A tryptophan, its broad indole ring set among aliphatic and charged side chains, is the most distinctive residue of this largely helical site on an ESAT-6-like protein from Nocardia. All structures here were computed, and every verdict on binding came from a prediction about the interface, with nothing measured.

Target sequence: MSTPEPAVSADLEQVKALGVTALGIANQCRDGLTALEADVREVLEGWTGNNSDAFSAGWDEFHQGAVEVWDALVELASKLGVTADTLRTTDQTSATGTSLNMT

Starting antibody Fv: VH: QVQLVQSGAEVKKPGASVKVSCKASGYIFLAYDLHWVRQAPGQGLEWMGRIDPYSGSTKYAPRLQDRVTMTRDTSTSTVYMELSSLRSEDTAVYYCARPNGSTGGFYLSIVYWGQGTTVTVSS VL: DVVMTQSPLSLPVTLGQPASISCKSSQSLQFTKSYNELNWFQQRPGQSPRRLIYKGSTRDSGVPDRFSGSGSGTDFTLKISRVEAEDVGVYYCMQGLQLPLTFGQGTRLEIK

Structure prediction before any mutation:
Amino acid sequence: MSTPEPAVSADLEQVKALGVTALGIANQCRDGLTALEADVREVLEGWTGNNSDAFSAGWDEFHQGAVEVWDALVELASKLGVTADTLRTTDQTSATGTSLNMT
Amino acid sequence: QVQLVQSGAEVKKPGASVKVSCKASGYIFLAYDLHWVRQAPGQGLEWMGRIDPYSGSTKYAPRLQDRVTMTRDTSTSTVYMELSSLRSEDTAVYYCARPNGSTGGFYLSIVYWGQGTTVTVSS
Amino acid sequence: DVVMTQSPLSLPVTLGQPASISCKSSQSLQFTKSYNELNWFQQRPGQSPRRLIYKGSTRDSGVPDRFSGSGSGTDFTLKISRVEAEDVGVYYCMQGLQLPLTFGQGTRLEIK
């Protein structure tokens, strides 16, 4: 059981800052992945045979995983931003009592 | 839910410029590229370019790169497409569109479309 | 630029009958062995395009199962097993392998 205190407000700012950080990481990964995709396409162009097939299969597995990580980071950033703003808005409208969770 | 809401129809004279807006909502604006695609009356679809709203970086179709400029305003989650030196063949419906990063090619499989903006260029 | 060629450009079909639309690309759209960067869109009269199929054969959410995509490399097909009145419109293939994104010319599906 907890009581309202200034630490709740600091926690909300830290949560929002984490959301902004996650978005930044997501964009860096996207940019890196996009550049790597271009290089992989260049390497695969005109390259055939069993080694090319093995490389393509490994890349597909890696690419699928990278897209999933990016999706998760974007989703995390969204939830941390919405959650932090929701909690801050609730805190500001509730005089000073125990906060109610909001969605 | 993802929404892309575009500015209203425009009528322009040859040689003028037009600036169409696309306001995004229902997702993190900075996380996804926005593309512009146009369709002349009774014609097919032509890709014009895309913008990364995080960095502002752009890529334009070679046919249009001397006349098209895409910008964004991150505070309003809005992308703008400006086409200059308008000609009658620029008469078209202009769409903004967003890829779905989780379901296709990472940034190239368009799935969400705005309602379209009719631009008429007539002398 | 990757050139996308559709056929036929006009497709009159009797209600309840199958329809088939071909799309050919000037170069392979196979990104990996797992999928092709080929998309199909439907544009009903007066509406924005709607994605039907992506990765060559994967049906998008909410798309009826009478729509199916097949093909690989440079040759792709969209099939409608039983055409309904609501299927009237123009169908486009699009390659998403590289910029600029390029579309087929469109196939106008009509009920005859």

Numbering is sequential along each chain; antibody residues are marked VH or VL, and unmarked residues are the target's. In the starting model, VH lay against the region around R30, W70 and V74, while VL reached R41, D53, W59 and D60.

The first candidate, VH F106I, replaced a CDR-H3 phenylalanine that rested against R30, L33, V67 and W70. The calculation was indifferent, and the start remained the running best. The isoleucine met E37 instead, while VH Y107 traded its packing against R30 for H63, so the loop may have compensated by rearranging.

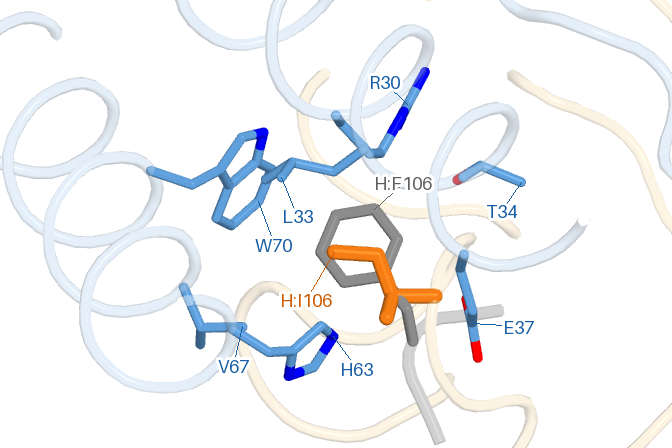
VH F106I near R30, E37 and W70, with the old side chain gray, the new one orange and target residues blue. Each close-up shows one of several predicted models, with close polar atoms joined by dashes; the text goes by what most predictions agree on, which may be fewer bonds.

VL Q98E altered a CDR-L3 glutamine that only grazed R41. It was neither favored nor disfavored, and was not kept. The glutamate also stayed at the fringe of R41, forming no salt bridge, and VH L30 and VH Y107 lost their packing against L23 and R30, respectively.

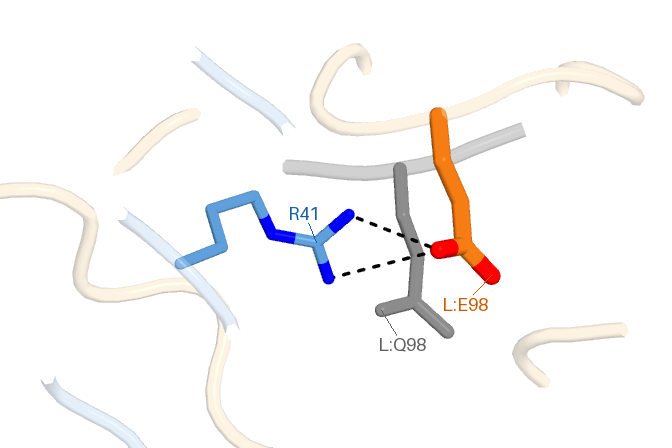
VL Q98E beside R41.

Next came VH Y107V with VL T32L/Y35F. VH Y107 had leaned on R30 and hydrogen-bonded to it, VL T32 had done the same with D60, and VL Y35 had brushed D60 and H63. The calculation disfavored the set. No reliable pose emerged, so there were no contacts to interpret; removing hydroxyls that served charged partners was a plausible cost.

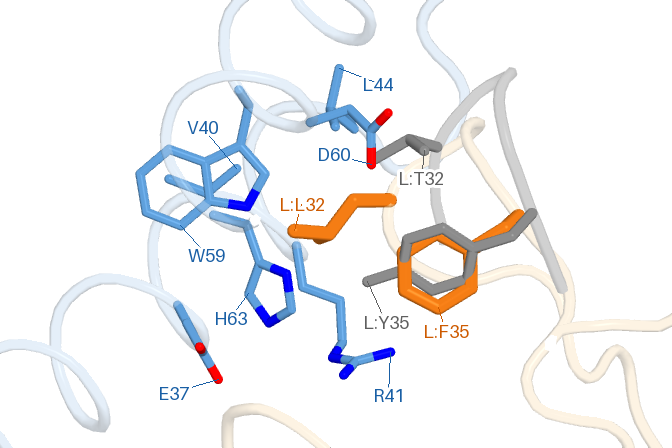
VL T32L/Y35F near W59, D60 and H63.

VH F106E put an acid in place of the ring that touched R30, L33, V67 and W70. The prediction hardly moved, and the start was retained. The glutamate found no lasting partner, and VH I28 slipped off V74. Together with the isoleucine result, this suggested that the ring contributed less to the starting design than its contacts implied.

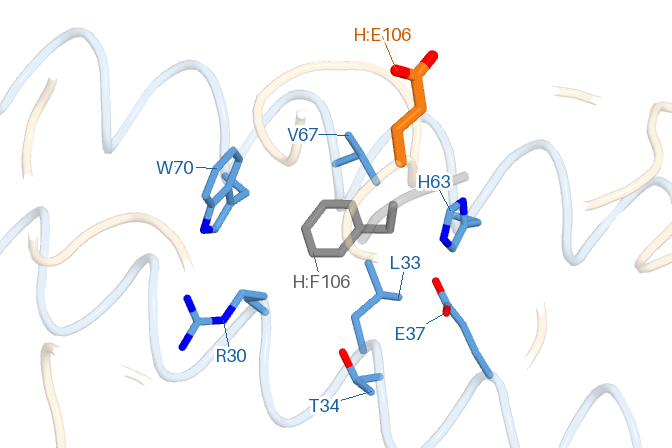
VH F106E near R30, L33, V67 and W70.

VH G101F was combined with VL Y35S/Q98E. All three original residues sat at the margin of contact: the CDR-H3 glycine near V67, W70 and D71, the tyrosine near D60 and H63, and the glutamine near R41. This candidate was strongly favored by the calculation and became the running best. In a shifted pose, VH F101 lay against L33, V67 and W70, VL E98 formed a salt bridge with R41, and VL S35 had no steady partner. VH F106 moved to A38 and R41, and a backbone hydrogen bond formed from VH G104 to T34 while that from VH A31 to R30 disappeared. Covering the hydrophobic patch and pairing the charges could both have helped, but no mutation could be credited alone.

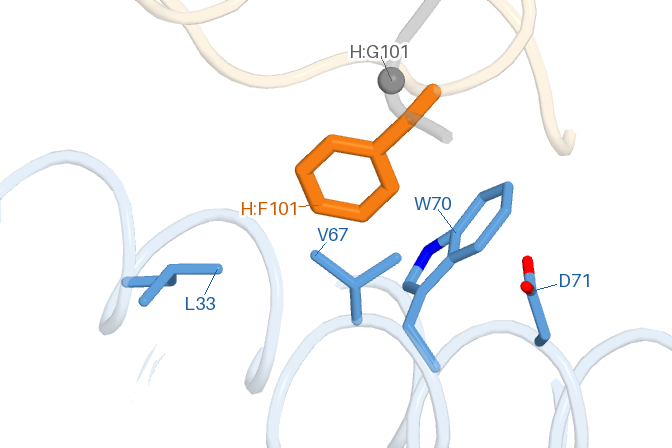
VH G101F among L33, V67, W70 and D71.

VH F101P then exchanged that new ring on L33, V67 and W70 for proline. The calculation favored it, and it was carried forward with both VL mutations. Proline kept only the W70 contact, but the pose shifted again, returning VH F106 to R30 and W70 and VH L30 to L23. A compact residue that restricts the backbone probably seated the loop better than a bulky one.

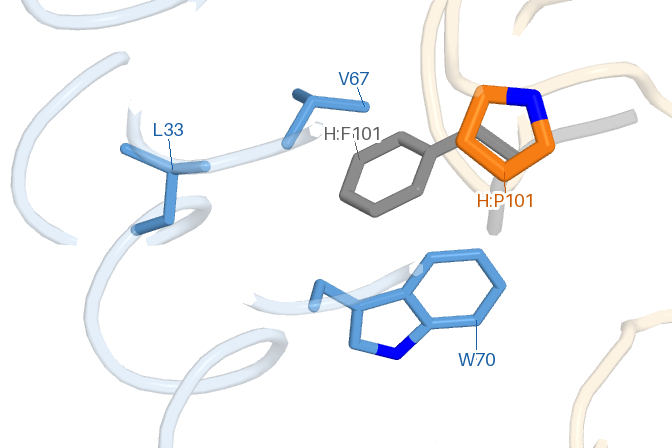
VH F101P beside L33, V67 and W70.

VH I28Y/Y32W/Y54V changed the CDR-H1 isoleucine on V74, A77 and S78, the nearby tyrosine on W70, and the CDR-H2 tyrosine on L23, N27 and L87. It was heavily disfavored. VH Y28 held V74 and S78 and hydrogen-bonded to the V82 backbone, and VH W32 stayed on W70, but VH V54 scarcely reached its predecessor's partners. VL S34 also lost its hydrogen bond to D60. The shortened CDR-H2 side chain was a likely culprit, though the larger CDR-H1 rings could have contributed.

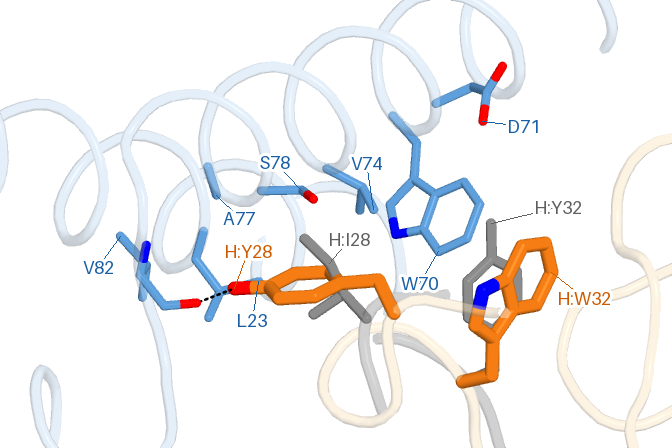
VH I28Y/Y32W near W70, V74, S78 and V82.

VH Y54G, on its own, removed the side chain covering L23, N27 and L87. This was disfavored by the calculation. Glycine managed only a glancing approach to M102, VH L30 left L23, and the salt bridge from VH D52 to R30 broke. The tyrosine apparently both covered nonpolar surface and steadied its neighbors.

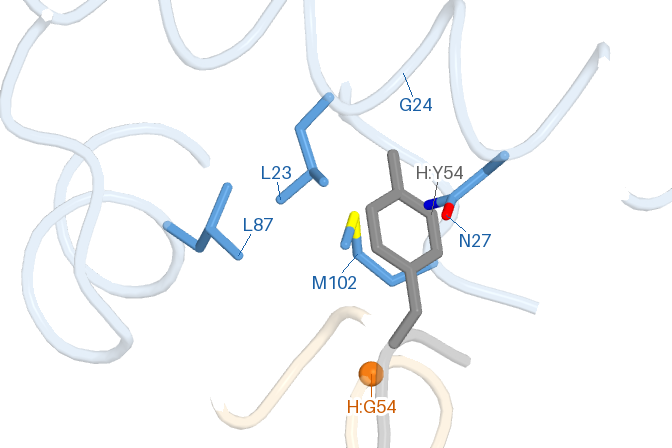
VH Y54G with L23, N27, L87 and M102.

In CDR-L1, VL K33N replaced a lysine that formed a salt bridge with D53 and a backbone hydrogen bond to S56. The calculation showed no real preference, so lysine stayed. Asparagine preserved the backbone bond and hydrogen-bonded to S52 and D53, which perhaps made up for the missing charge pair.

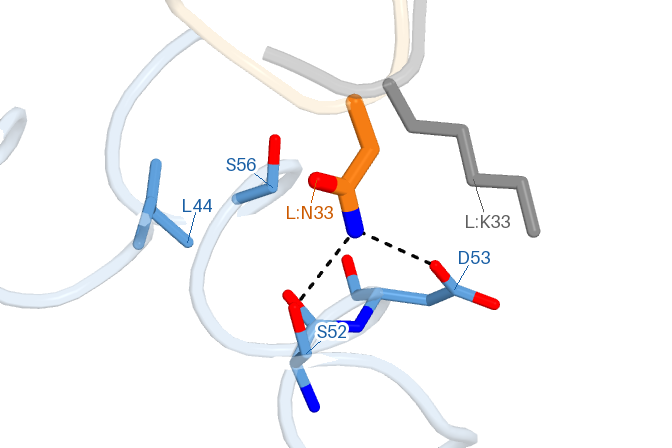
VL K33N near S52, D53 and S56.

VH P101G restored the original glycine where proline touched W70. The calculation disfavored the reversion by a wide margin. Glycine merely skimmed W70 and D71, VH F106 came off R30 and W70, and VH Y107 came off T34. These losses further along the loop supported the idea that proline organized CDR-H3.

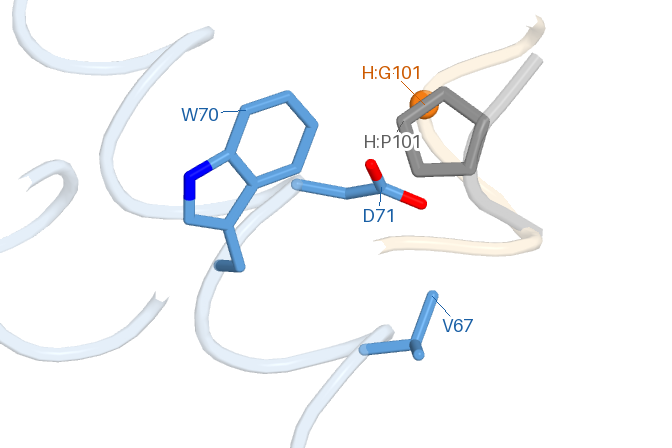
VH P101G beside V67, W70 and D71.

Another candidate joined VH D52N/F106I to VL S34K. The aspartate had paired with R30, the phenylalanine had covered R30, L33 and W70, and the serine had hydrogen-bonded to D60. The combination was strongly disfavored. VH N52 made hydrogen bonds to N27 and R30 in place of the salt bridge, VH I106 only brushed T34 and E37, and VL K34 hardly reached D60 despite its complementary charge. Any of these could have mattered, including the isoleucine, whose earlier tolerance belonged to a different CDR-H3.

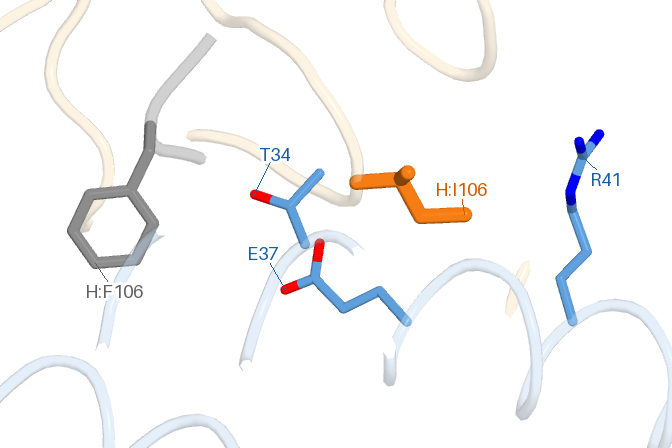
VH F106I near T34, E37 and R41, with the old binder laid onto the new pose.

VH P101R put a long, charged side chain in place of the proline on W70. It too was sharply disfavored by the calculation. Arginine lay along V67, W70 and D71 and even formed a salt bridge with D71, but the pose shifted, taking VH F106 from R30 and W70 to E37 and A38, and VH L30 off L23. Phenylalanine had produced a similar displacement at less cost, perhaps because it better suited the nonpolar patch.

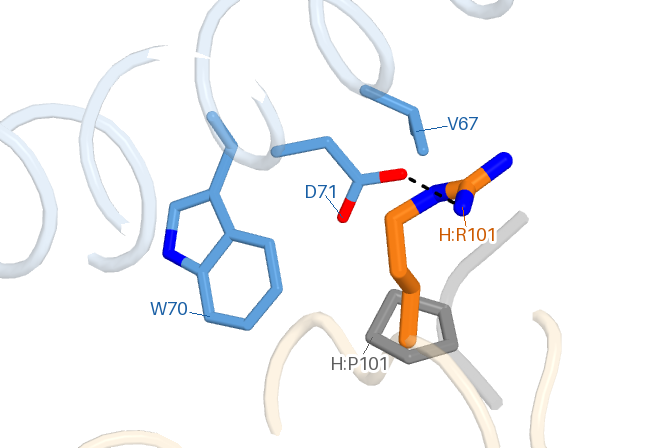
VH P101R beside V67, W70 and D71.

VH I28L moved the branch point of the side chain resting on V74, A77 and S78. The calculation favored this mutation, making it the running best. Leucine kept V74 and turned toward the target's loop at V82 and T83, while VH F29 gained A84. A closer fit to that loop seemed to outweigh a lost backbone hydrogen bond from VL L97 to R41.

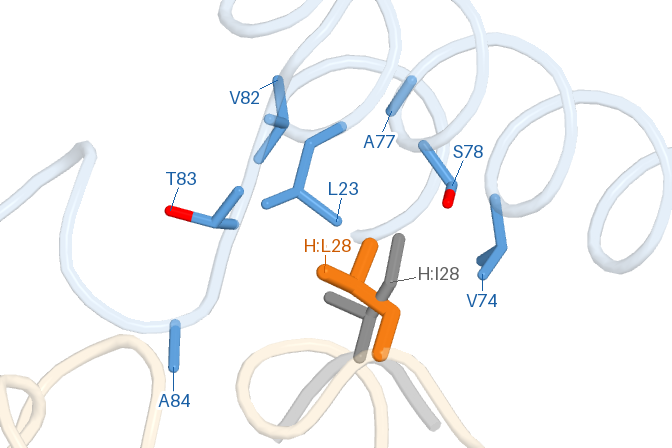
VH I28L near V74, S78, V82 and T83.

VH L28F/L30M/D33N altered that leucine on V74, V82 and T83, a second leucine on L23, A84 and L87, and an aspartate at the edge of R30. The set was disfavored and dropped. VH F28 added L23 and S78 but gave up T83, VH M30 retained only L87, and VH N33 remained peripheral. VH F29 also left A84, and VH F106 left L33. The fit of CDR-H1 was probably disturbed, though the mutations could not be separated.

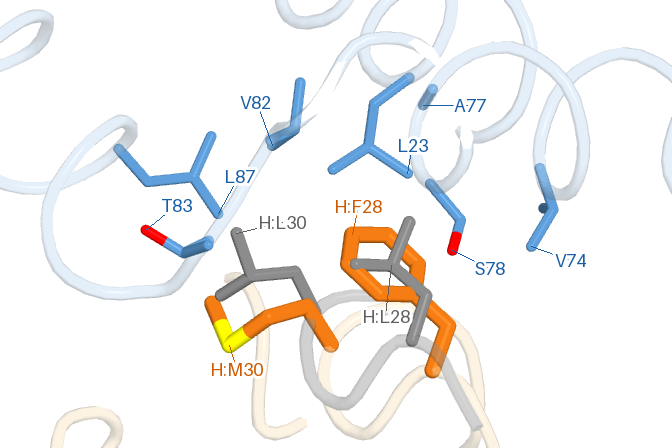
VH L28F/L30M near L23, V74, V82 and L87.

VL F31L trimmed a CDR-L1 ring that lay across E37, V40, R41 and W59. The two designs came out about level, and phenylalanine was retained. Leucine held only E37 and R41, but VL K33 gained hydrogen bonds to S52 and the W47 backbone, possibly offsetting the loss.

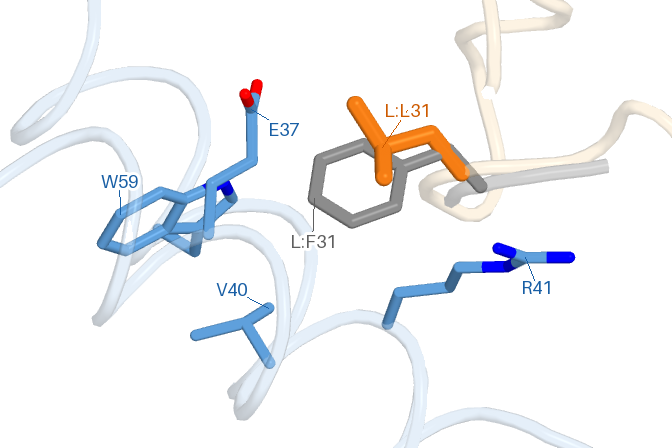
VL F31L among E37, V40, R41 and W59.

The overall best carried VH I28L/G101P and VL Y35S/Q98E. It was strongly favored over the start by the calculation, and its interface was predicted with confidence.

Final design: VH: QVQLVQSGAEVKKPGASVKVSCKASGYLFLAYDLHWVRQAPGQGLEWMGRIDPYSGSTKYAPRLQDRVTMTRDTSTSTVYMELSSLRSEDTAVYYCARPNPSTGGFYLSIVYWGQGTTVTVSS VL: DVVMTQSPLSLPVTLGQPASISCKSSQSLQFTKSSNELNWFQQRPGQSPRRLIYKGSTRDSGVPDRFSGSGSGTDFTLKISRVEAEDVGVYYCMQGLELPLTFGQGTRLEIK

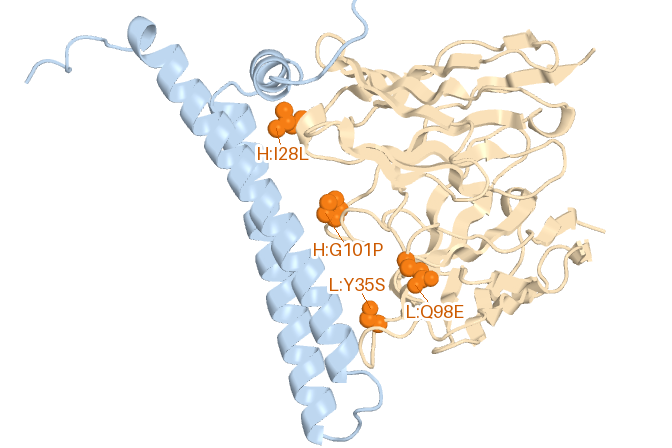
The whole final complex, target pale blue and binder pale orange, with side chains that differ from the start as orange spheres.

Against this target, the predictions favored a compact, rigid proline at VH 101 on W70, accompanied by VH Y32 and with VH F106 spanning R30, L33 and W70. Around R30, the best model kept an acid, VH D52, and a hydrogen-bonding aromatic, VH Y107, though neither was changed alone. The nonpolar surface of L23, V74, V82 and L87 was best served by leucine at VH 28 and tyrosine at VH 54, alongside VH L30. VL was more forgiving, accepting leucine at 31 or asparagine at 33; its S35 and E98 were carried along without separate evidence of benefit. The predictions argued against glycine or arginine at VH 101 and small residues at VH 54. More tentatively, since these came in combinations, they also argued against aromatics at VH 28 and against removing the hydroxyls of VL T32 and VL S34 near D60.